# Reading an antibody interface with a DUF2262 protein

Our target is a DUF2262 domain-containing protein from Actinomycetes, possibly a single domain of it.

Target sequence: MDLTGPIDVHGTLLHSTAVTDDFACWAADLPGGGTVSILVEPAGPATNEAIETAAGVIADFAALAEAASAYLVTALADPSWGLDAAERAGLRPEVFDVPEAVVWEDGTWMLRFAECDLAMGAGYGIGVNFVGTQPVGVEDLSGADEA

Starting antibody Fv: VH: DVQLQESGPSLVKPSQTLSLTCSVTGDRVTGISWSWIRKFPGNRLEYMGFVTLLGYTNYNPSLKSRISITRDTSKNQYYLDLNSVTTEDTATYYCANKSMRYWGQGTLVTVSA VL: DIVLTQSPATLSVTPGNSVSLSCRASQSVGKNLHWYQQKSHESPRLLIKYATILLSGIPSRFSGSGSGTDFTLSINSVETEDFGMYFCQQSYFQPYTFGGGTKLEIK

Modelled complex:
């Protein structure tokens, strides 16, 4: 049960950031920008599925972040997301910044833009769910962990 | 709107620990990463490091044996500790978010000579 | 560490004229180069992110160009409010680094 050591993801060393009864997390900062994390809930060792997904995300991170921001521009144009007129008029990929990938123990993953100029991104940013390298959905994080 | 405010002592003696707090208020306060930057006399800026929501830190190697950046998410506060200071640590200290779009007003810390 | 060299160190200009400020990186930082303005007794203000992207609320007379190692901040028709220090900053490699600054002053 020592989950405080680093893990090797195909040559990239991810460092333990948190270990609680509820979860374990490892992360690294990437050259060119971005952060990748593996999150295991409940706390346990990183799985092969998570390591393989993280390796793929690291290898292609810039392209995946670009795909995610482009996906958001298209998806959020749908009025059901409730952007106001100024937000819709300013909707561009550069609205979304500070990309952070989170990979779960089952190998599923999301790219979160931790900073964005949209009201729905206040607090925790806005996420994009992926299947492999394909963005498939918007993850509205505005209510996450809010009391 | 995001507002940042640095607080802490303005005078620290050599060999002691410099401790600063960044208090954050406004719309974008809970899920983002926060940085510390300092500006020396003579207009030289130095990035000191950051801390993420999940506790990942990355420190400037020139400081890594002396620096600690921590957070208290429940208080929306972020902390800088720099130990074993010398007069060369005299600077204006700023907190900022990771993209450095939002900056605090800065606090001058003088290490006494 | 990536060294960012800004030139000139000081640039004197008559309001209404245009200027260009240079930032050169010691190795490629891709497009991960950002520009800040800092006036006396103020905090730095981000003007341009990722070499070319103008932040909301920044006047359109500011623009950025470049990639790799050579970057330029341009101010078209300088106004009196533009005088102050300008810094570039790279975010490609840790630790992030800043240039030494260019002081823009009235001629």
């Amino acid at each position: 049960m020592d989950l405080t050591g680093p893990i090797d993801v195909h040559g990239t060393l991810l460092h333990s950031t948190a270990v609680t009864d509820d979860f374990a997390c490892w992360a690294a900062d990437l050259p060119g920008g971005g952060t990748v994390s593996i999150l295991v809930e409940p706390a346990g060792p990183a799985t092969n599925e998570a390591i393989e997904t993280a390796a793929g995300v690291i290898a292609d991170f810039a392209a995946l972040a670009e795909a995610a921001s482009a996906y958001l521009v298209t998806a959020l144009a749908d009025p059901s997301w409730g952007l106001d007129a100024a937000e819709r008029a300013g909707l561009r990929p550069e609205v979304f910044d500070v990309p952070e990938a989170v990979v779960w123990e089952d190998g599923t993953w999301m790219l979160r833009f931790a900073e964005c100029d949209l009201a729905m991104g206040a607090g925790y940013g806005i996420g994009v769910n992926f299947v492999g390298t394909q963005p498939v959905g918007v993850e509205d994080l505005s209510g996450a962990d809010e009391a | 709107d995001v507002q940042l405010q640095e607080s802490g002592p303005s005078l620290v003696k050599p060999s002691q620990t410099l401790s600063l707090t960044c208090s954050v208020t406004g719309d974008r306060v809970t899920g983002i990463s926060w940085s510390w930057i300092r500006k020396f006399p003579g207009n030289r800026l130095e990035y000191m490091g950051f801390v993420t929501l999940l506790g990942y830190t990355n420190y400037n190697p020139s400081l890594k044996s002396r620096i600690s950046i921590t957070r208290d998410t429940s208080k929306n506060q972020y902390y800088l500790d720099l130990n074993s200071v010398t007069t060369e640590d005299t600077a204006t200290y700023y907190c900022a978010n990771k993209s450095m779009r939002y900056w605090g007003q800065g606090t001058l810390v003088t290490v006494s000579a | 560490d990536i060294v960012l060299t800004q030139s000139p160190a000081t640039l004197s200009v008559t309001p209404g004229n245009s200027v260009s400020l240079s930032c050169r990186a010691s190795q490629s930082v891709g497009k991960n180069l950002h520009w800040y303005q800092q006036k006396s007794h103020e905090s730095p203000r981000l003007l341009i992110k990722y070499a070319t992207i103008l932040l909301s609320g920044i006047p359109s007379r500011f623009s950025g160009s470049g990639s790799g190692t050579d970057f330029t901040l341009s101010i078209n028709s300088v106004e009196t409010e533009d005088f102050g220090m300008y810094f570039c900053q790279q975010s490609y490699f840790q630790p992030y680094t800043f240039g030494g600054g260019t002081k823009l002053e009235i001629k």

Every structure and every effect on binding here comes from computation, not experiment. Antibody residues are marked HC (heavy chain) or LC (light chain), and unmarked residues belong to the target. Numbering is sequential along each chain.

In the starting design, CDR-H1 lies along the target loop around G123 and Y124, while CDR-H2 covers the strands bearing T17 and C25 through D29. CDR-H3 reaches the acidic D29, E115 and D117. The light chain meets P31, G32, E94 and D97. We compare each mutant with the working design, the best one so far.

## CDR-H1 and its neighbours

Might the HC R28N/HC G31Y/LC Y92V mutant be expected to bind more poorly?

Prediction: Yes, poorer binding is expected. HC N28 lacks the arginine's salt bridge to target D117 and hydrogen bond to C116. HC G31 uses its backbone to bond with R112 and G123, whereas tyrosine finds no lasting contact. LC V92 keeps G32 but lets go of P31.

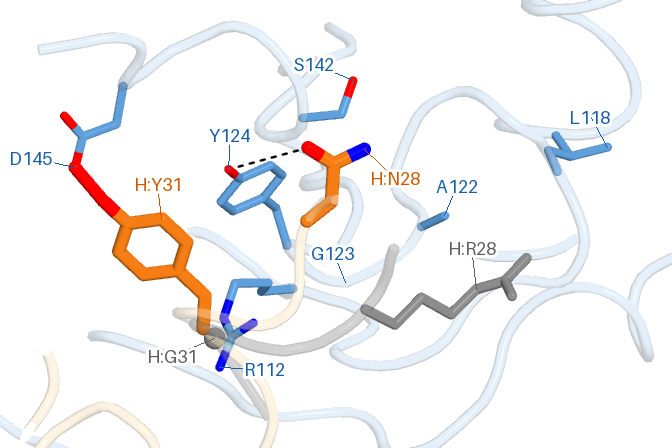
HC G31Y and HC R28N near target R112, G123 and Y124, with old side chains gray, new ones orange and target residues blue. Here and below, any dashes link polar atoms that lie close in one sampled model; the description keeps to bonds found in a majority of the models.

Does HC G31M/HC K98R weaken or strengthen binding?

Prediction: It weakens it. HC R98 keeps the salt bridge to target D29 and adds one to E100, but HC M31 loses the glycine's backbone bonds, and neighbouring contacts with Y124 and E115 disappear. The disturbed loop may outweigh the extra charge pair.

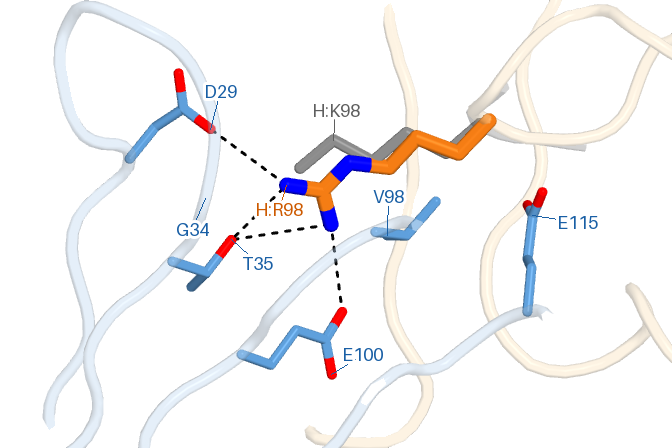
HC K98R among target D29, T35, E100 and E115.

With HC G31W/S33Y/L54H, is binding increased, decreased or unchanged?

Prediction: Greatly decreased. The complex cannot be modelled reliably, so we have no new contacts to read. Large rings replace two small residues near target R112 and E100, making crowding a plausible cause.

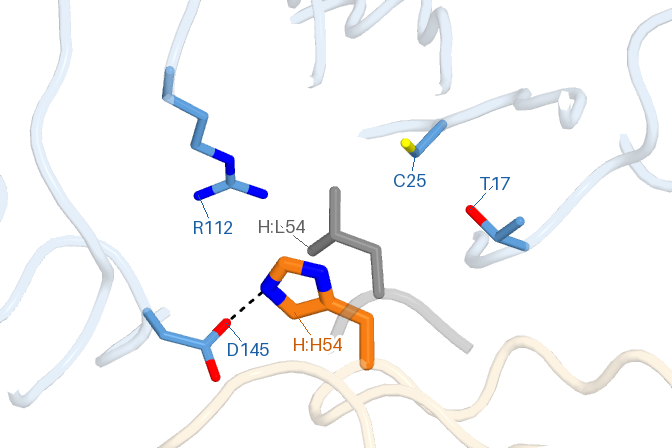
HC L54H with target T17, C25 and R112.

Is HC I32K/LC Y92E a worse binder than the working design?

Prediction: No, it binds about the same. HC I32 rests against target E115, and the longer lysine also reaches the backbone of G121 and G123, whose carbonyls suit its amino group. LC E92 still holds P31 and G32. However, the salt bridge from HC K98 to D29 and the bond from HC G31 to G123 go, so gains and losses may cancel.

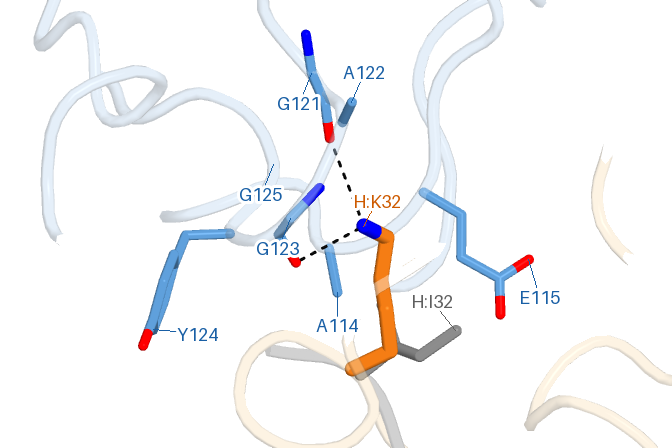
HC I32K beside target E115, G121 and G123.

## CDR-H2 and the target strands

Does HC L53F/G55P/R101L cost us anything in binding?

Prediction: Yes, a great deal. HC F53 trades target Y124 for R112, and HC L101 forfeits the salt bridge to D117. Next to the new proline, HC L54 loses its backbone bond to T17, and HC Y56 slips off A27 and A28.

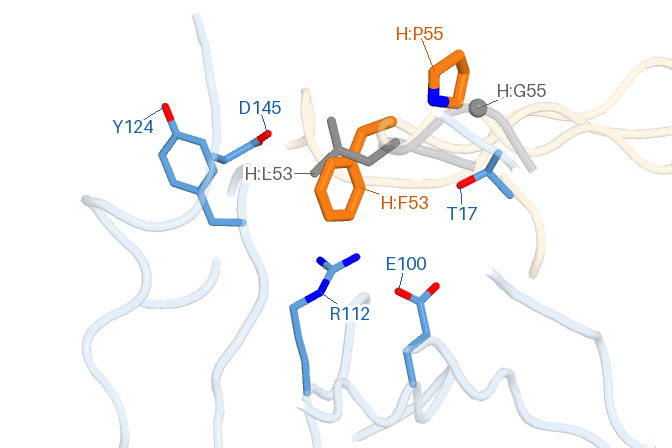
HC L53F and HC G55P with target T17, R112 and Y124.

Might HC Y56L/LC L55V be expected to bind more poorly?

Prediction: No, binding should be similar. HC L56 gives up the tyrosine's hydrogen bond to the target D29 backbone, yet covers the same patch from T17 to D29 and adds T35. LC position 55 stays off the interface. Nonpolar coverage here seems to matter more than the hydroxyl.

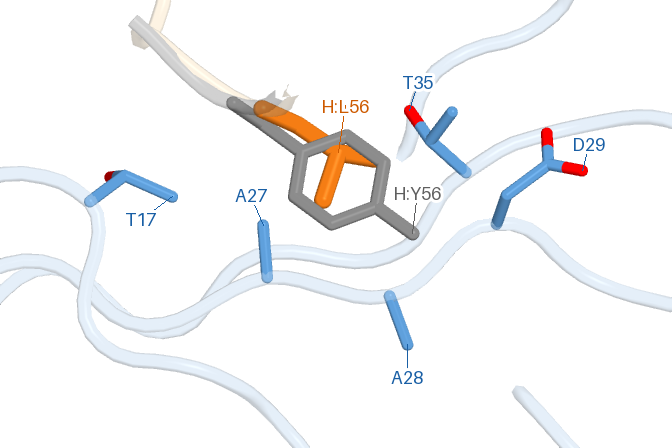
HC Y56L against target T17, A27, A28, D29 and T35.

Does HC G55L/Y56L/N58Y weaken or strengthen binding?

Prediction: Neither; it is steady. HC L56 again covers the tyrosine's patch. HC L55 only brushes target T17, as glycine does, and HC Y58 loses a marginal contact with D29, so the added bulk finds little to do.

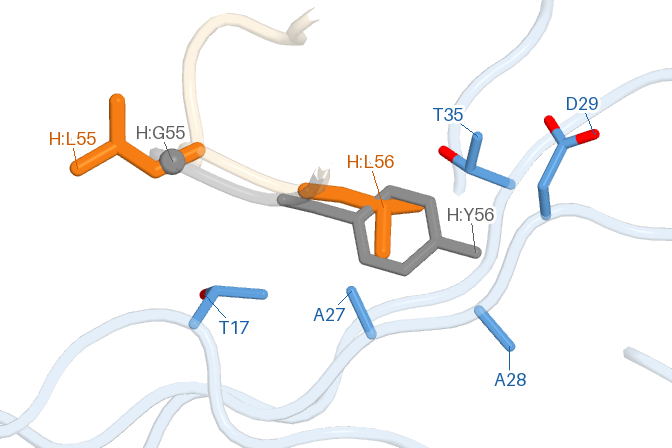
HC Y56L and HC G55L near target T17, A27 and D29.

## The heavy-chain loops together

Is binding increased, decreased or unchanged by HC D27K/S33L/L54F?

Prediction: Sharply decreased. HC L54 lies against target C25 and bonds to T17 through its backbone, while phenylalanine merely grazes both. HC K27 remains peripheral. HC L33 brings a greasy side chain near the charged E100, R112 and E115, probably a poor match.

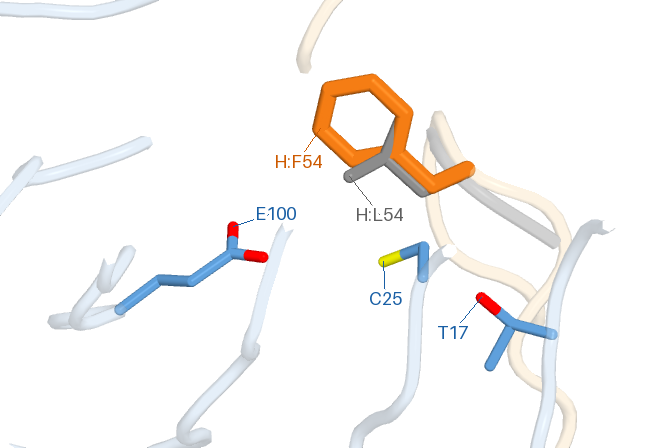
HC L54F beside target T17 and C25.

Does HC D27Y/R28H/R101H make a worse binder than the working design?

Prediction: Yes, much worse. HC Y27 gains a hydrogen bond to the target C116 backbone, and HC H28 settles against G123 and Y124. But both arginine salt bridges to D117 vanish, and mostly neutral histidine is unlikely to replace that attraction.

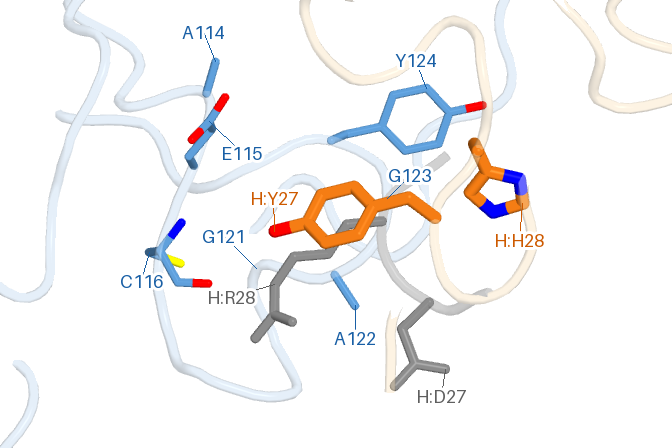
HC D27Y and HC R28H near target C116, G123 and Y124.

Do we pay anything in binding for HC I32K/L53F?

Prediction: No, we gain. HC K32 leaves target E115 to bond with the backbone of A114 and G121, also lying along G123 and Y124. HC F53 moves from Y124 to E100 and R112, where an aromatic face could suit the arginine. HC D27 now bonds to G123, and HC R28 pairs with D145.

We have met both substitutions in other company without a gain, so neither earns the credit alone. Both are carried into the working design.

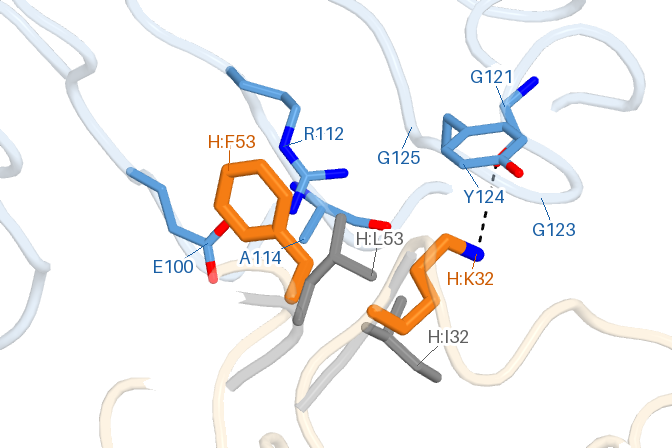
HC I32K and HC L53F with target E100, R112, A114 and G121.

Should we expect HC D27F/Y56I/N58T to bind more poorly?

Prediction: Yes, far more poorly. HC F27 touches target A122 but loses the bond to G123. HC I56 retains only T17 from the tyrosine's broad patch, perhaps because it branches closer to the backbone than leucine does. HC T58 stays marginal.

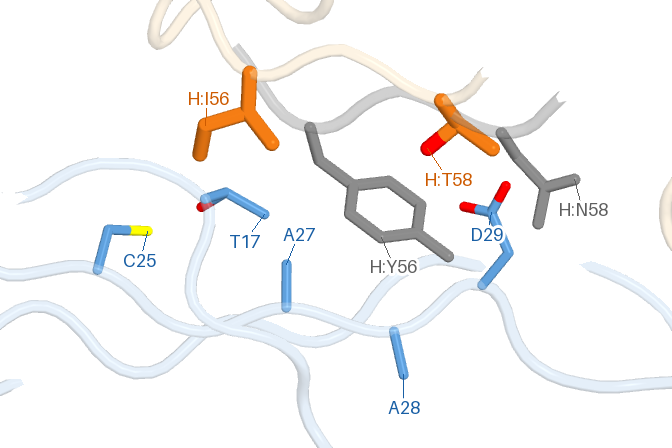
HC Y56I and HC N58T with target T17, A27, A28 and D29.

Is binding weakened or strengthened by HC Y56W/S99R/Y102R?

Prediction: Greatly weakened, and no trustworthy binding arrangement emerges. Arginine might look attractive near target E115 and D117, but the small HC S99 already bonds to E115 through both backbone and side chain. Crowding there or at HC W56 is only a guess.

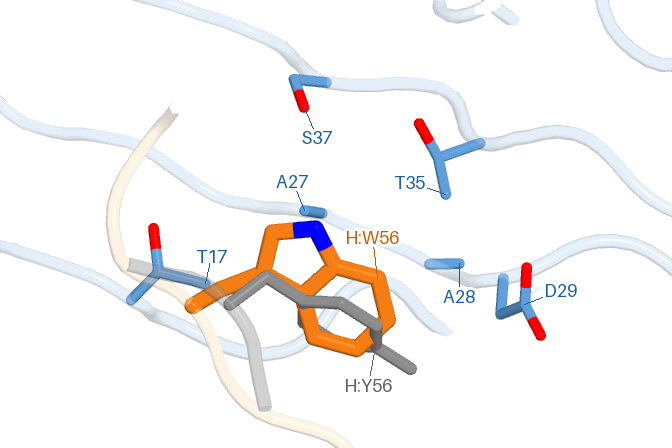
HC Y56W near target T17, D29 and T35.

## Across both chains

Would you class binding after HC F50L/HC Y56L/LC Y50L as increased, decreased or unchanged?

Prediction: Greatly decreased. HC L50 loses target D29, and LC L50 loses both the ring contact and the hydrogen bond with D97. HC L56 now reaches only T17, so its earlier tolerance may depend on surroundings such as HC F50.

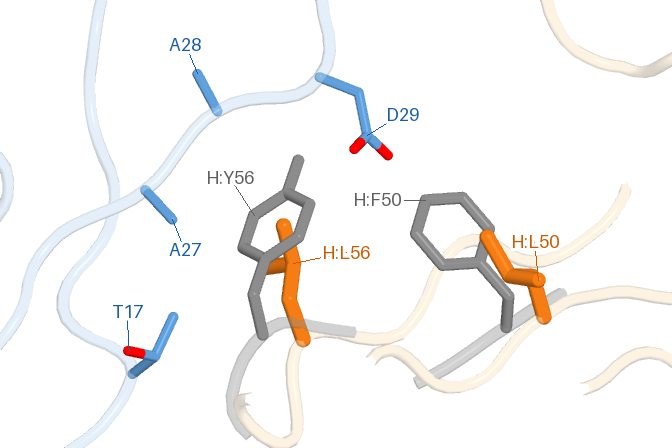
HC Y56L and HC F50L with target T17, A27 and D29.

Is HC G31D/LC I53T/LC S91V a worse binder than the working design?

Prediction: Yes, by a wide margin. HC D31 keeps the backbone bond to target R112 but sits close to D145, where like charges should repel. The bond from HC D27 to G123 also goes. LC T53 still meets E94 and LC V91 stays marginal, which points suspicion toward the aspartate.

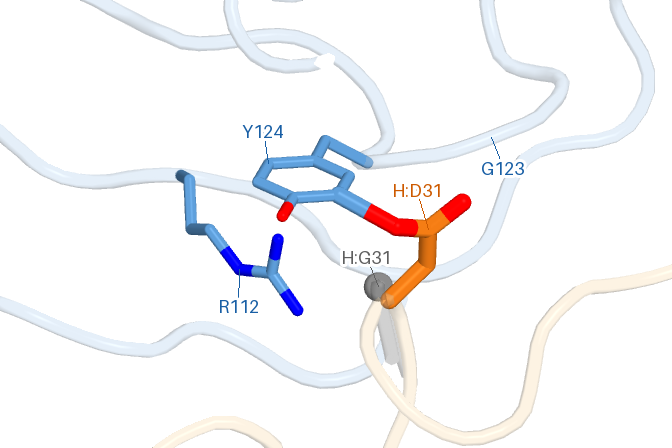
HC G31D beside target R112, G123 and Y124.

Does HC R28L/HC T30A/LC N32Y cost us any binding?

Prediction: No, it gains binding. HC L28 surrenders the salt bridge to target D145 but stays against G123 and Y124, while HC A30 largely withdraws from Y124. LC Y32 replaces a hydrogen bond to G32 with close contact, and glycine leaves room for a ring. HC K32 and HC K98 gain backbone partners in G123 and G33, though HC K32 sheds other contacts.

A better overall fit may be the reason, but we cannot separate the three substitutions. All join the working design.

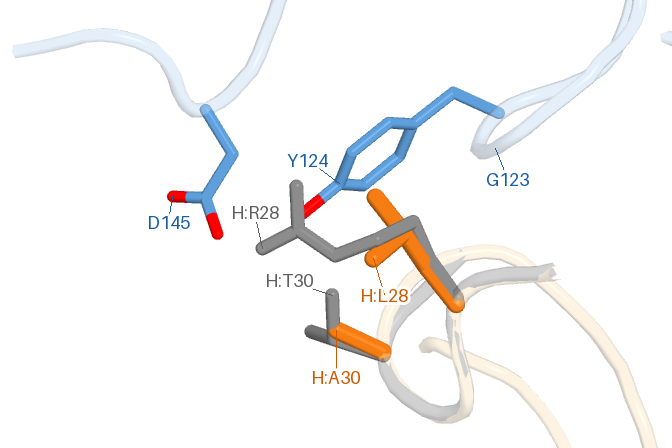
HC R28L and HC T30A near target G123, Y124 and D145.

Might HC G55P/LC I53R be expected to bind more poorly?

Prediction: Yes, it should. LC R53 adds a salt bridge to its existing contact with target E94. Yet HC L54 again loses its backbone bond to T17, and HC Y56 loosens from A28 and D29. Both proline mutants show this pattern, suggesting that proline distorts CDR-H2.

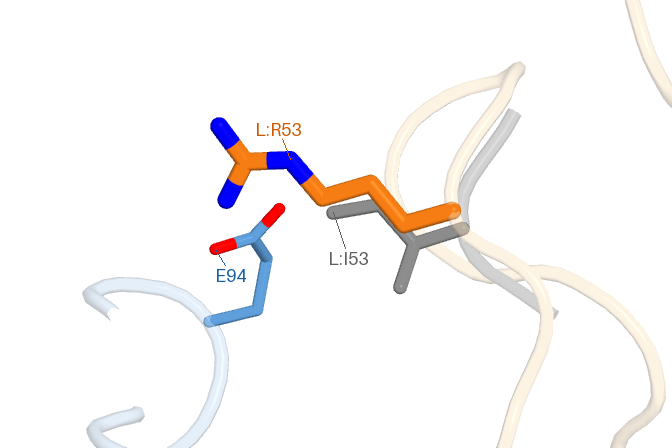
LC I53R beside target E94.

Does HC G31T/K32Y/T52K weaken or strengthen binding?

Prediction: It weakens it severely, leaving no dependable model of the complex. The mutant replaces the glycine beside target R112 and the lysine that bonds to G121 and G123, and adds a charge near T35. We cannot tell which matters most.

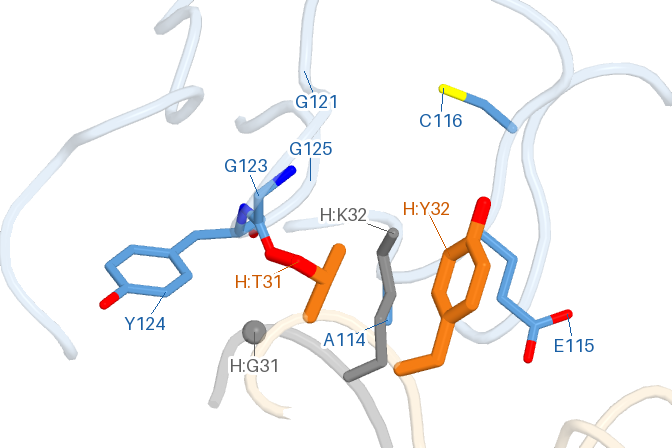
HC K32Y and HC G31T near target A114, G121 and G123.

## What the target asks of a binder

The best design carries HC R28L/T30A/I32K/L53F and LC N32Y. It is predicted to bind far better than the start, with a confidently modelled interface.

Final sequence: VH: DVQLQESGPSLVKPSQTLSLTCSVTGDLVAGKSWSWIRKFPGNRLEYMGFVTFLGYTNYNPSLKSRISITRDTSKNQYYLDLNSVTTEDTATYYCANKSMRYWGQGTLVTVSA VL: DIVLTQSPATLSVTPGNSVSLSCRASQSVGKYLHWYQQKSHESPRLLIKYATILLSGIPSRFSGSGSGTDFTLSINSVETEDFGMYFCQQSYFQPYTFGGGTKLEIK

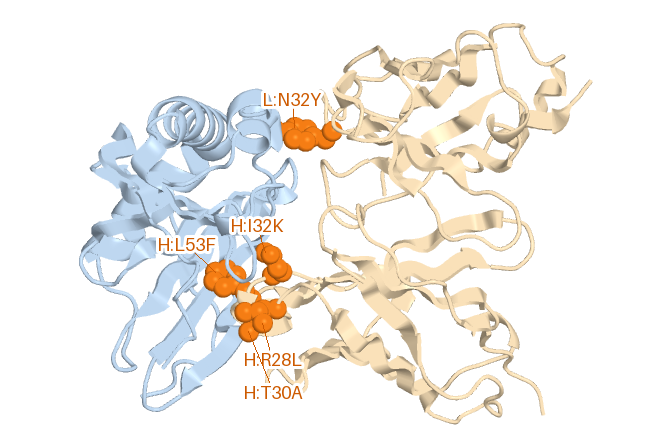
The final complex, with the target pale blue, the binder pale orange and side chains that differ from the start as orange spheres.

Along the target loop from G121 to Y124, the predictions favor backbone hydrogen bonds from HC D27 and HC K32, with leucine at HC 28 alongside. They favor glycine at HC 31, since every mutant replacing it fares worse, though always with other substitutions.

Over the strands, they favor nonpolar coverage from HC F50, HC F53, HC L54 and HC Y56, with leucine sometimes acceptable at the last. Small polar HC S33, HC N97 and HC S99 serve target E100 and E115, while HC K98 reaches G33. On the light chain, the aromatic LC Y32, LC Y92 and LC F93 cover P31 and G32, and LC K49 and LC Y50 hold D97.

The predictions argue against proline at HC 55, an acid at HC 31 and bulk at the small polar positions. They also caution against counting salt bridges: a new one does not rescue a mutant that loses backbone bonds nearby or elsewhere, and a design can give one up and still improve.